Editing a minibinder against a DUF937 domain-containing protein

The target is a DUF937 domain-containing protein from Gammaproteobacteria.

Target sequence: MSLFNQIASLLGGEKINQFKTVLEWVETQGGIEGLVKQFNSAGLSELIQSWISTGSNLPINAEQIVQVFSSPVINELAAKINMNTAEASDMAAQYLPKLVDKLTPEGVIPKELDLMSAGMDILKAKIFGG

Starting binder: MSKEEKLVAAVEMLKINLEWSISDTEKLSKAIKRYKKEGSEESKKRVKILARFLRKRFMSINDLIAEIERLLQ

The predicted pose of the binder on its target:
Amino acid sequence: MSLFNQIASLLGGEKINQFKTVLEWVETQGGIEGLVKQFNSAGLSELIQSWISTGSNLPINAEQIVQVFSSPVINELAAKINMNTAEASDMAAQYLPKLVDKLTPEGVIPKELDLMSAGMDILKAKIFGG
Amino acid sequence: MSKEEKLVAAVEMLKINLEWSISDTEKLSKAIKRYKKEGSEESKKRVKILARFLRKRFMSINDLIAEIERLLQ
């Protein structure tokens, strides 16, 4: 289930808290700049650069997510969002390109990005905007 | 989403912003100590950024409270 579908079907606090946990997890990875470093180290820099740029987004799969972050990191995320490791890897593969793309609308990483404010703006727009 | 579901969501988002506000305040306190010790433009910039983030948390809190009031109009 994609993150946008989870947000679209919000029934009180559970999905909002899962979204919160994912945002906090990305922050612990060092935000967008930290993700770039990890993708570079894994040899997959072209994937994240495609999500930052204004062109087409290259896809990523669950195996590549584990390659970038390692199994212990994905296991920790899975536990926090009450998913198994396979579900967490698949979720990250679906969400991460779109999240990075939305956070880099001008094709560059914004300086001093407030990831939490950006995430809250996404939630407010989905729930109350219209 | 029903009005009731939006109210529950607004309160949950409010709780999250308050939690982040406490965390950001602690980060700000540490950044001020570092700026006091180092006096660098980099450490000063860190304090300014964290203060801006904290302000954004309170703006979001205010917006969410206004949304709750609007839903009960």

All structures and binding outcomes here are predicted rather than measured.

1. K6V/E19D edits the binder's first helix, where K6 grazes target I127 and F128, and E19 forms a salt bridge with target K20 while sitting near the like-charged target E24. The variant is predicted to underperform the starting design, which remains the template, the design each trial builds on. V6 rests against target F128, but the shorter D19 holds no lasting contact. The contacts do not establish which edit is responsible.

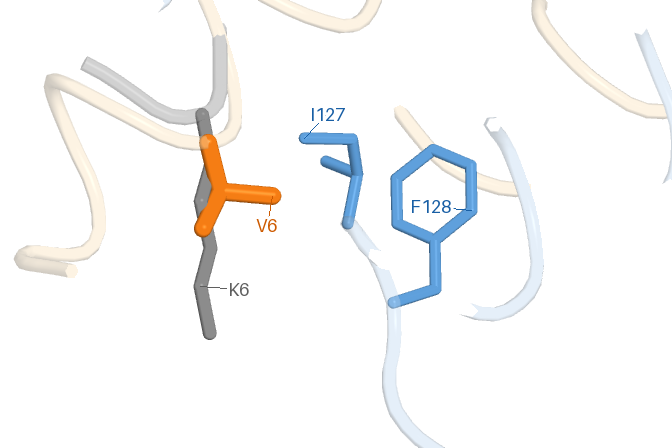
K6V beside target I127 and F128, with the old side chain gray, the new one orange and target residues blue. Throughout, dashed lines are the polar contacts of just the one model drawn; the text counts only contacts that most of the models share.

2. W20L replaces a tryptophan that hydrogen-bonds to target E24 and lies against target M116 and M120. Per the model, this probably lowers affinity. Leucine keeps only target M116, and binder M13 and E19 also lose contacts. The large indole likely suits this spot because it offers both a broad nonpolar face and a hydrogen-bond donor.

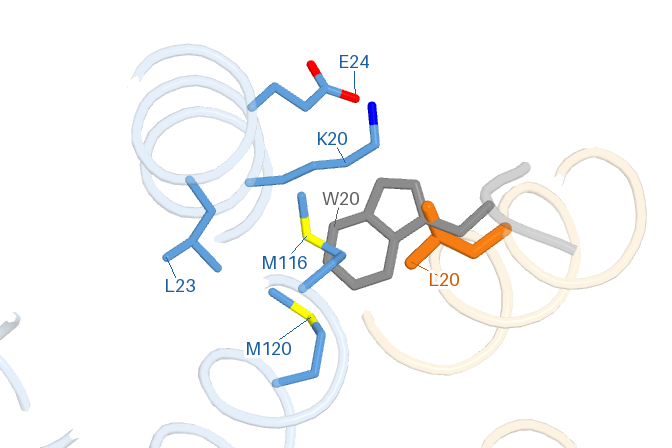
W20L with target K20, E24, M116 and M120.

3. K45R/I49V/R57K edits the second helix. K45 pairs with target E112, I49 leans on that same glutamate, and R57 pairs with target D114. Predicted affinity improves, and this becomes the template. Those contacts all survive, K57 adds a hydrogen bond to target S117, and binder F53 reaches target E112. The fit against this acidic loop may be better, though no single edit can be credited.

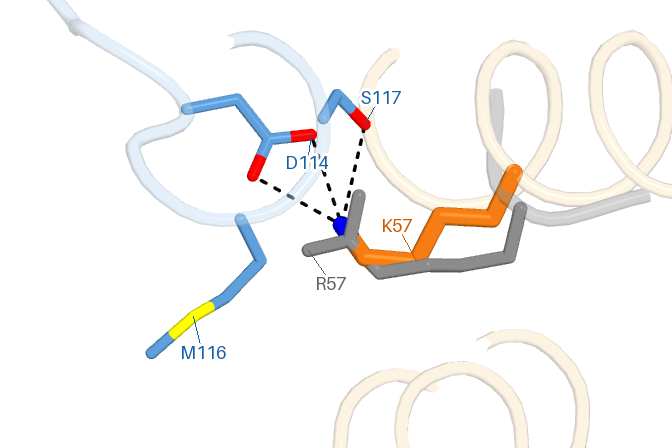
R57K with target D114, M116 and S117.

4. M13I/N17V/S60D spans both helices. M13 nestles among target I16, M120, L123, K124 and F128, binder N17 touches target M120, and S60 hydrogen-bonds to target K124. In the model, the edits seem to disfavor complex formation. I13 loses target K124 and F128, V17 keeps target M120, and D60 bridges to target K124 near target D121. A short, branched isoleucine plausibly cannot match methionine's reach, but its effect is not isolated.

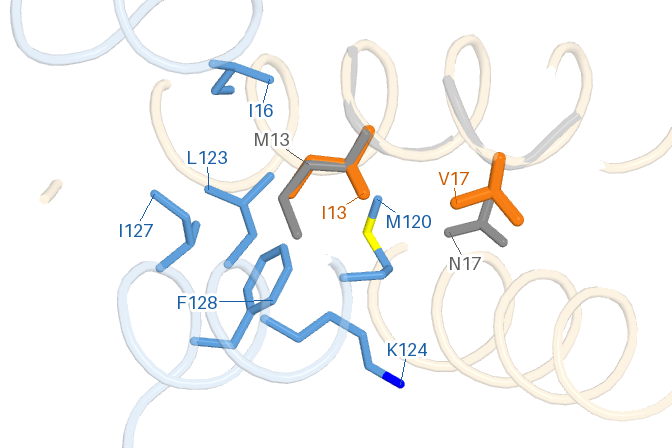
M13I and N17V with target I16, M120, L123, K124 and F128.

5. E12A/R45A trims two charged side chains. E12 lies against target G13 and I16 and hydrogen-bonds to target N17, while R45 pairs with target E112. This variant is predicted to be a weaker binder than the template. A12 retains only target I16, and A45 has no stable partner. Alanine probably gives up useful reach and polar bonding at one or both sites.

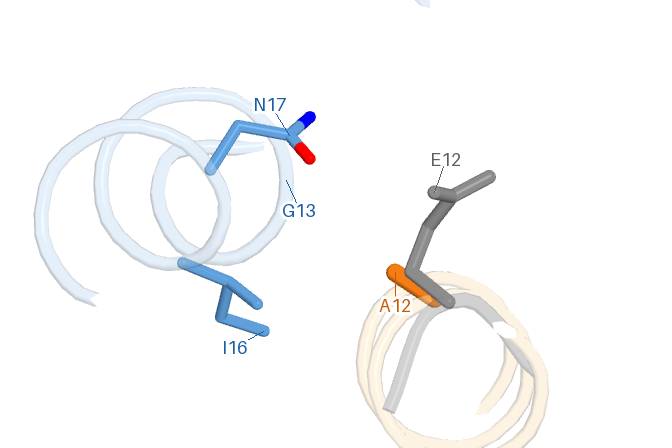
E12A with target G13, I16 and N17.

6. M59D/S60D replaces M59, which has no regular contact with the target, and S60, the hydrogen-bond partner of target K124. The variant is predicted to outperform the template and takes its place. D59 stays off the interface, while D60 touches target M120 and forms a salt bridge with target K124, despite the nearby target D121. That charge pair is a plausible reason, although D59 may contribute. If S60D helps, its companion edits in trial 4 presumably outweigh it.

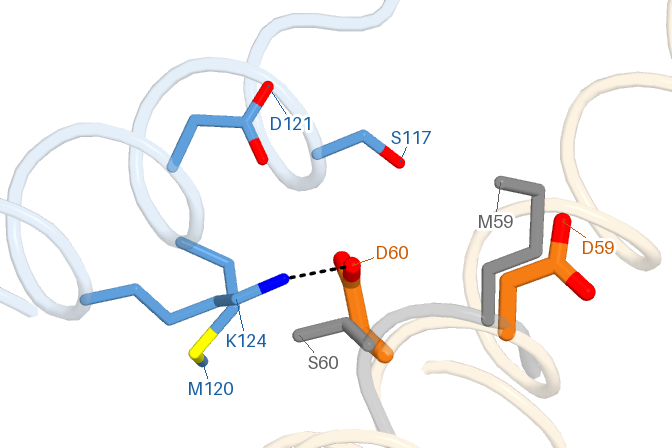
S60D and M59D with target M120, D121 and K124.

7. M1E/A10L/K57Y alters M1 and A10, which touch target I127 and F128 respectively, and K57, which bonds to target D114 and S117. Per the model, affinity probably drops sharply. E1 only brushes target S9 and L10, and binder L10 meets target I127 instead of F128. Y57 hydrogen-bonds to target D114 and touches target M116 and S117, but the salt bridges from binder positions 45 and 57 are gone. Lost charge pairing and disturbed nonpolar packing could both matter.

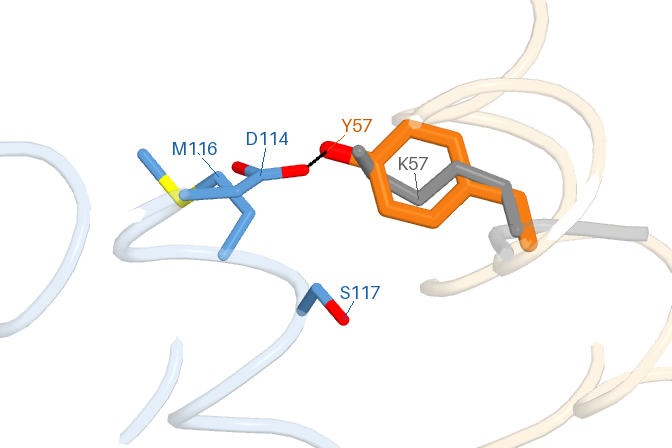
K57Y with target D114, M116 and S117.

8. L71E puts an acid in place of a leucine that just skims target F128. Predicted affinity holds steady, and the template is unchanged. E71 makes no persistent contact, suggesting that this position is peripheral enough to accept a charge.

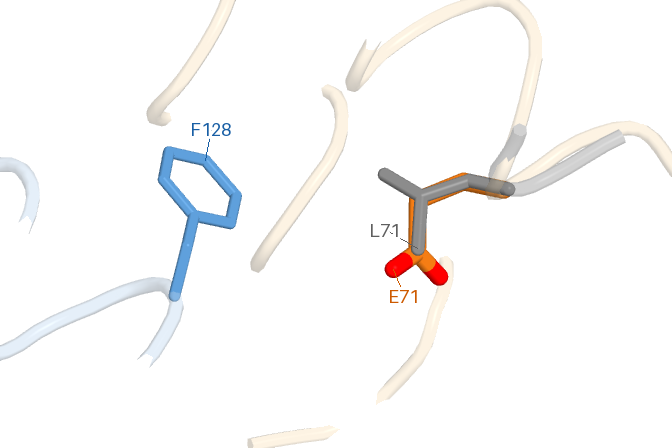
L71E with target F128.

9. N17K/E19V/L71F changes binder N17 beside target M120, E19 opposite target K20, and L71 at the edge of target F128. Relative to the template, the edits seem to strongly disfavor the modelled complex. The binder can no longer be placed reliably, so there are no new contacts to interpret. A lysine charge beside the nonpolar target M120 is one possible cause.

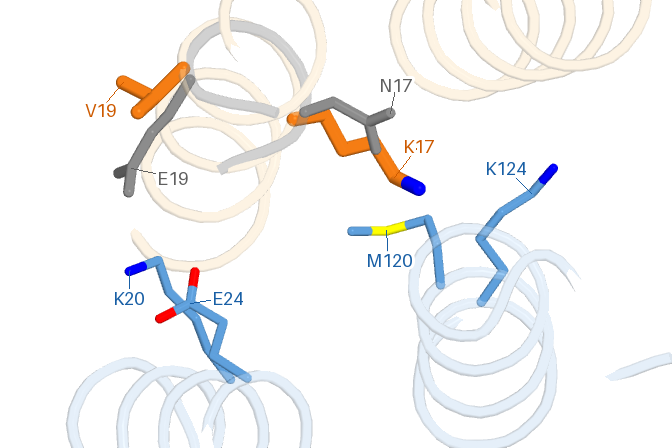
E19V and N17K, laid onto the earlier design's pose, with target K20, E24, M120 and K124.

10. I16R/F53M/E67R replaces three packing residues: binder I16 against target K20 and M120, F53 against target D114, and E67 against target F128. The variant is predicted to be a far weaker binder than the template. Its position on the target is uncertain. Arginine at 16 might be repelled by target K20, but the other edits cannot be excluded.

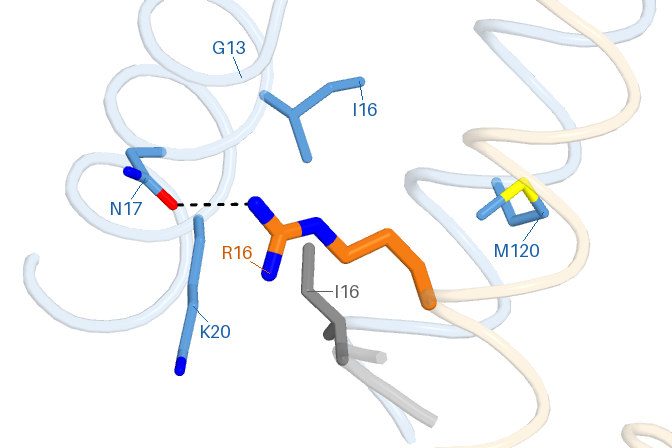
I16R with target I16, N17, K20 and M120.

11. V49K swaps out a valine that lightly touches target E112. The binder is predicted to perform like the template, which keeps V49. K49 lies against target E112, while binder R45 loses its salt bridge to that residue. The gain and loss may cancel, or neither may matter much.

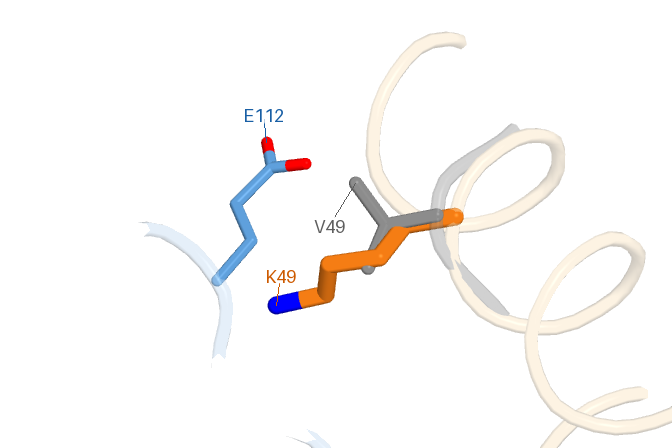
V49K with target E112.

12. I16D/V49K repeats that edit near target E112 and also replaces binder I16, which sits against target K20 and M120. Per the model, this probably lowers affinity a great deal. D16 gains a salt bridge to target K20, but binder E19 loses its own, and binder positions 16 and 17 both let go of target M120. Since V49K alone is neutral, I16D is the likely cause. Nonpolar packing appears to be worth more here than a charge pair.

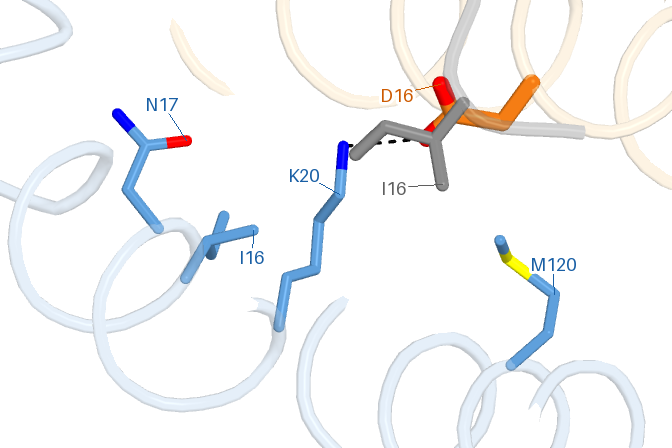
I16D with target I16, N17, K20 and M120.

13. A10I/K57E/L64F enlarges A10, which rests on target F128, and L64, which grazes it, and reverses the charge of K57, the partner of target D114 and S117. Predicted affinity declines steeply. No trustworthy binding arrangement emerges. Repulsion between E57 and target D114 is a reasonable guess, as is crowding around target F128.

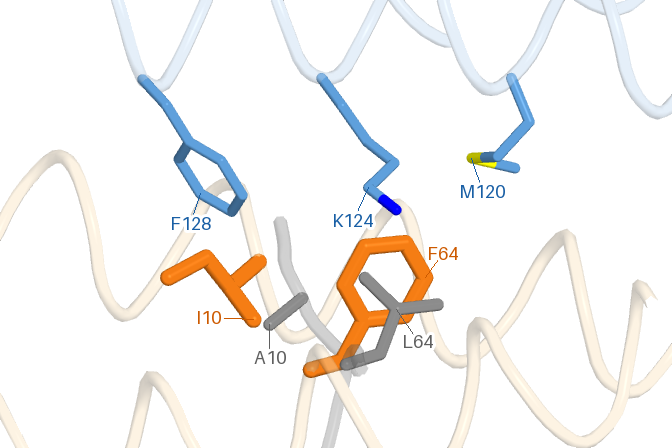
L64F and A10I with target M120, K124 and F128.

14. N17F puts an aromatic ring where the binder's asparagine touches target M120. In the model, this seems to favor complex formation, and the variant becomes the template. F17 covers target S117 as well as M120. Elsewhere, binder F53 gains target L113 and binder L64 gains target K124, although binder M13 loses target F128. This edit stands alone, so it earns the credit, probably because phenylalanine offers methionine a better packing surface than a small polar amide does.

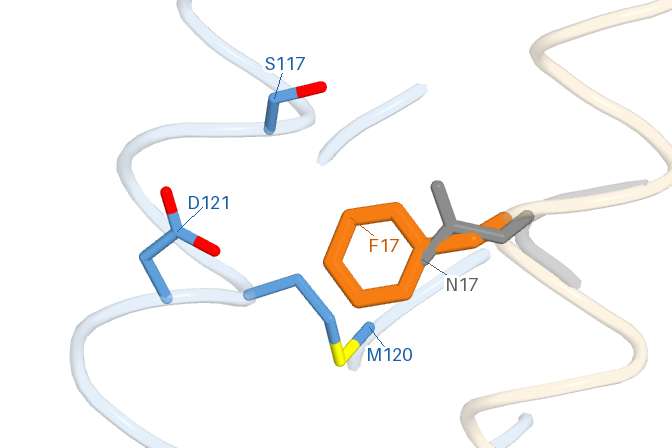
N17F with target S117, M120 and D121.

15. E67M replaces a glutamate lying against target F128. The variant is predicted to bind about as well as the template and is not carried forward. M67 keeps that contact, while binder L64 loses its own with the same ring. The more hydrophobic side chain may simply redistribute the packing.

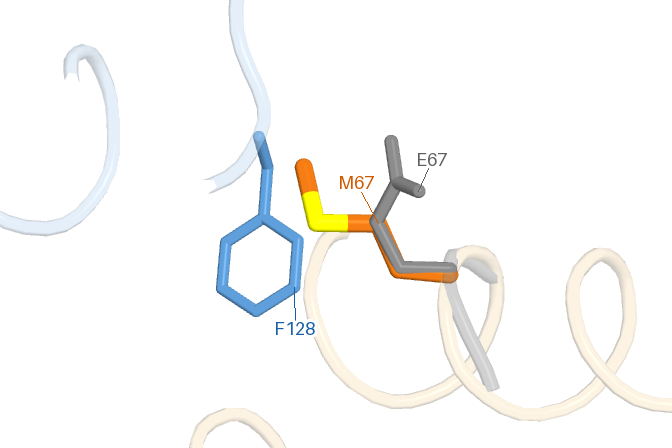
E67M with target F128.

16. W20F/K57I alters W20, which touches target K20, M116 and M120 and hydrogen-bonds to target E24, and K57, which bonds to target D114 and S117. The binder is predicted to underperform the template by a wide margin. The model settles on no dependable placement. Neither new side chain can make its predecessor's polar bonds, which may explain the decline.

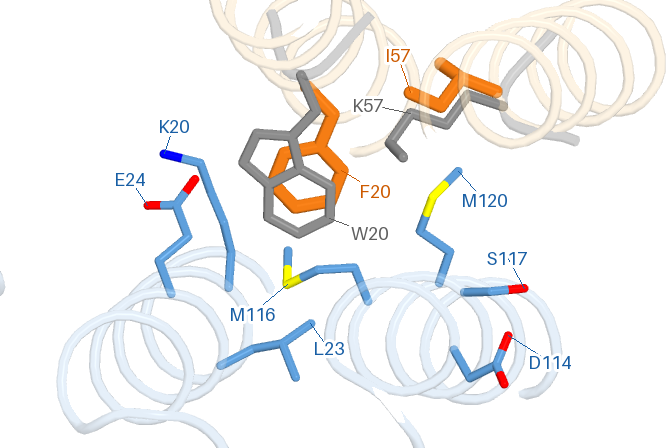
W20F and K57I with target E24, D114, M116, S117 and M120.

17. A9E/F53L changes A9, tucked against target I127, and F53, spread across target E112, L113 and D114. Per the model, affinity probably falls a long way. The binder shifts, and E9 forms a salt bridge with target K126, but binder M1 and A10 come away from target I127 and F128. L53 keeps only target D114. The new charge pair apparently cannot repay the packing lost on both helices.

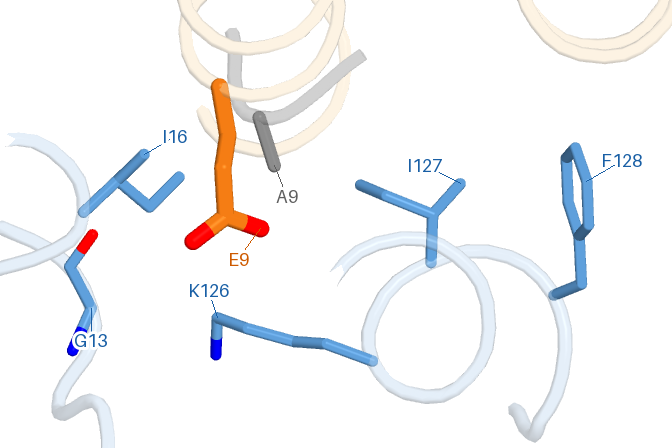
A9E with target I16, K126, I127 and F128.

18. E19A removes the glutamate that pairs with target K20 and sits near target E24. Predicted affinity holds steady, so the template keeps E19. A19 has no lasting target contact. Losing an attraction and a repulsion together may roughly balance, which also suggests that the missing salt bridge alone does not explain trial 1.

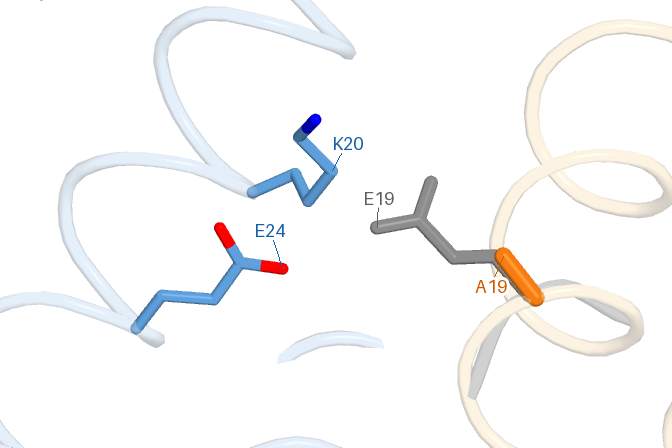
E19A with target K20 and E24.

The best design is the template from trial 14, carrying N17F/K45R/I49V/R57K/M59D/S60D. It is predicted to bind far better than the starting design, and its interface is modelled with confidence.

Final binder: MSKEEKLVAAVEMLKIFLEWSISDTEKLSKAIKRYKKEGSEESKRRVKVLARFLRKKFDDINDLIAEIERLLQ

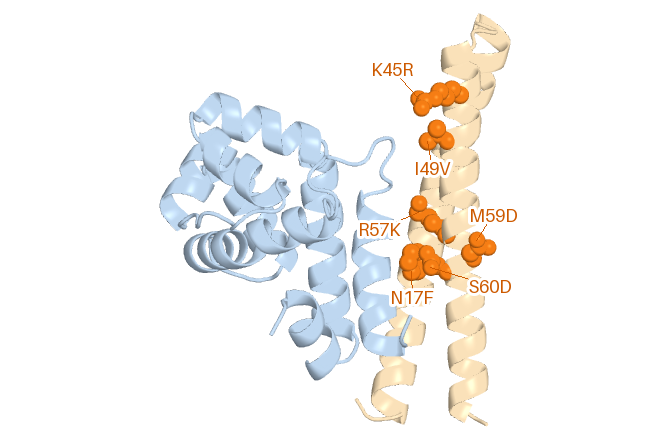
The final complex, with the target pale blue, the binder pale orange and side chains that differ from the start as orange spheres.

The predictions favor a nonpolar center on the binder's first helix, with M13, I16, F17 and W20 gathered around target M120. The clearest evidence supports an aromatic ring at 17, a hydrophobic residue at 16, and tryptophan at 20, which also hydrogen-bonds to target E24. Combined edits suggest, less firmly, keeping methionine at 13, glutamate at 12, and small residues at 9 and 10 against target I127 and F128.

On the second helix, they favor complementary charges: basic residues at 57 and perhaps 45, facing target D114 and E112, and aspartate at 60, joining binder D63 at target K124. A broad ring at 53 appears to suit the target's acidic loop. Binder positions 19, 49, 67 and 71 each tolerate the one edit tried there alone.

The predictions argue against shrinking binder W20 or placing an acid at 16, and more tentatively against removing the positive charge at 57 or enlarging 9 and 10. Salt bridges gained at the expense of existing packing fare poorly in these models.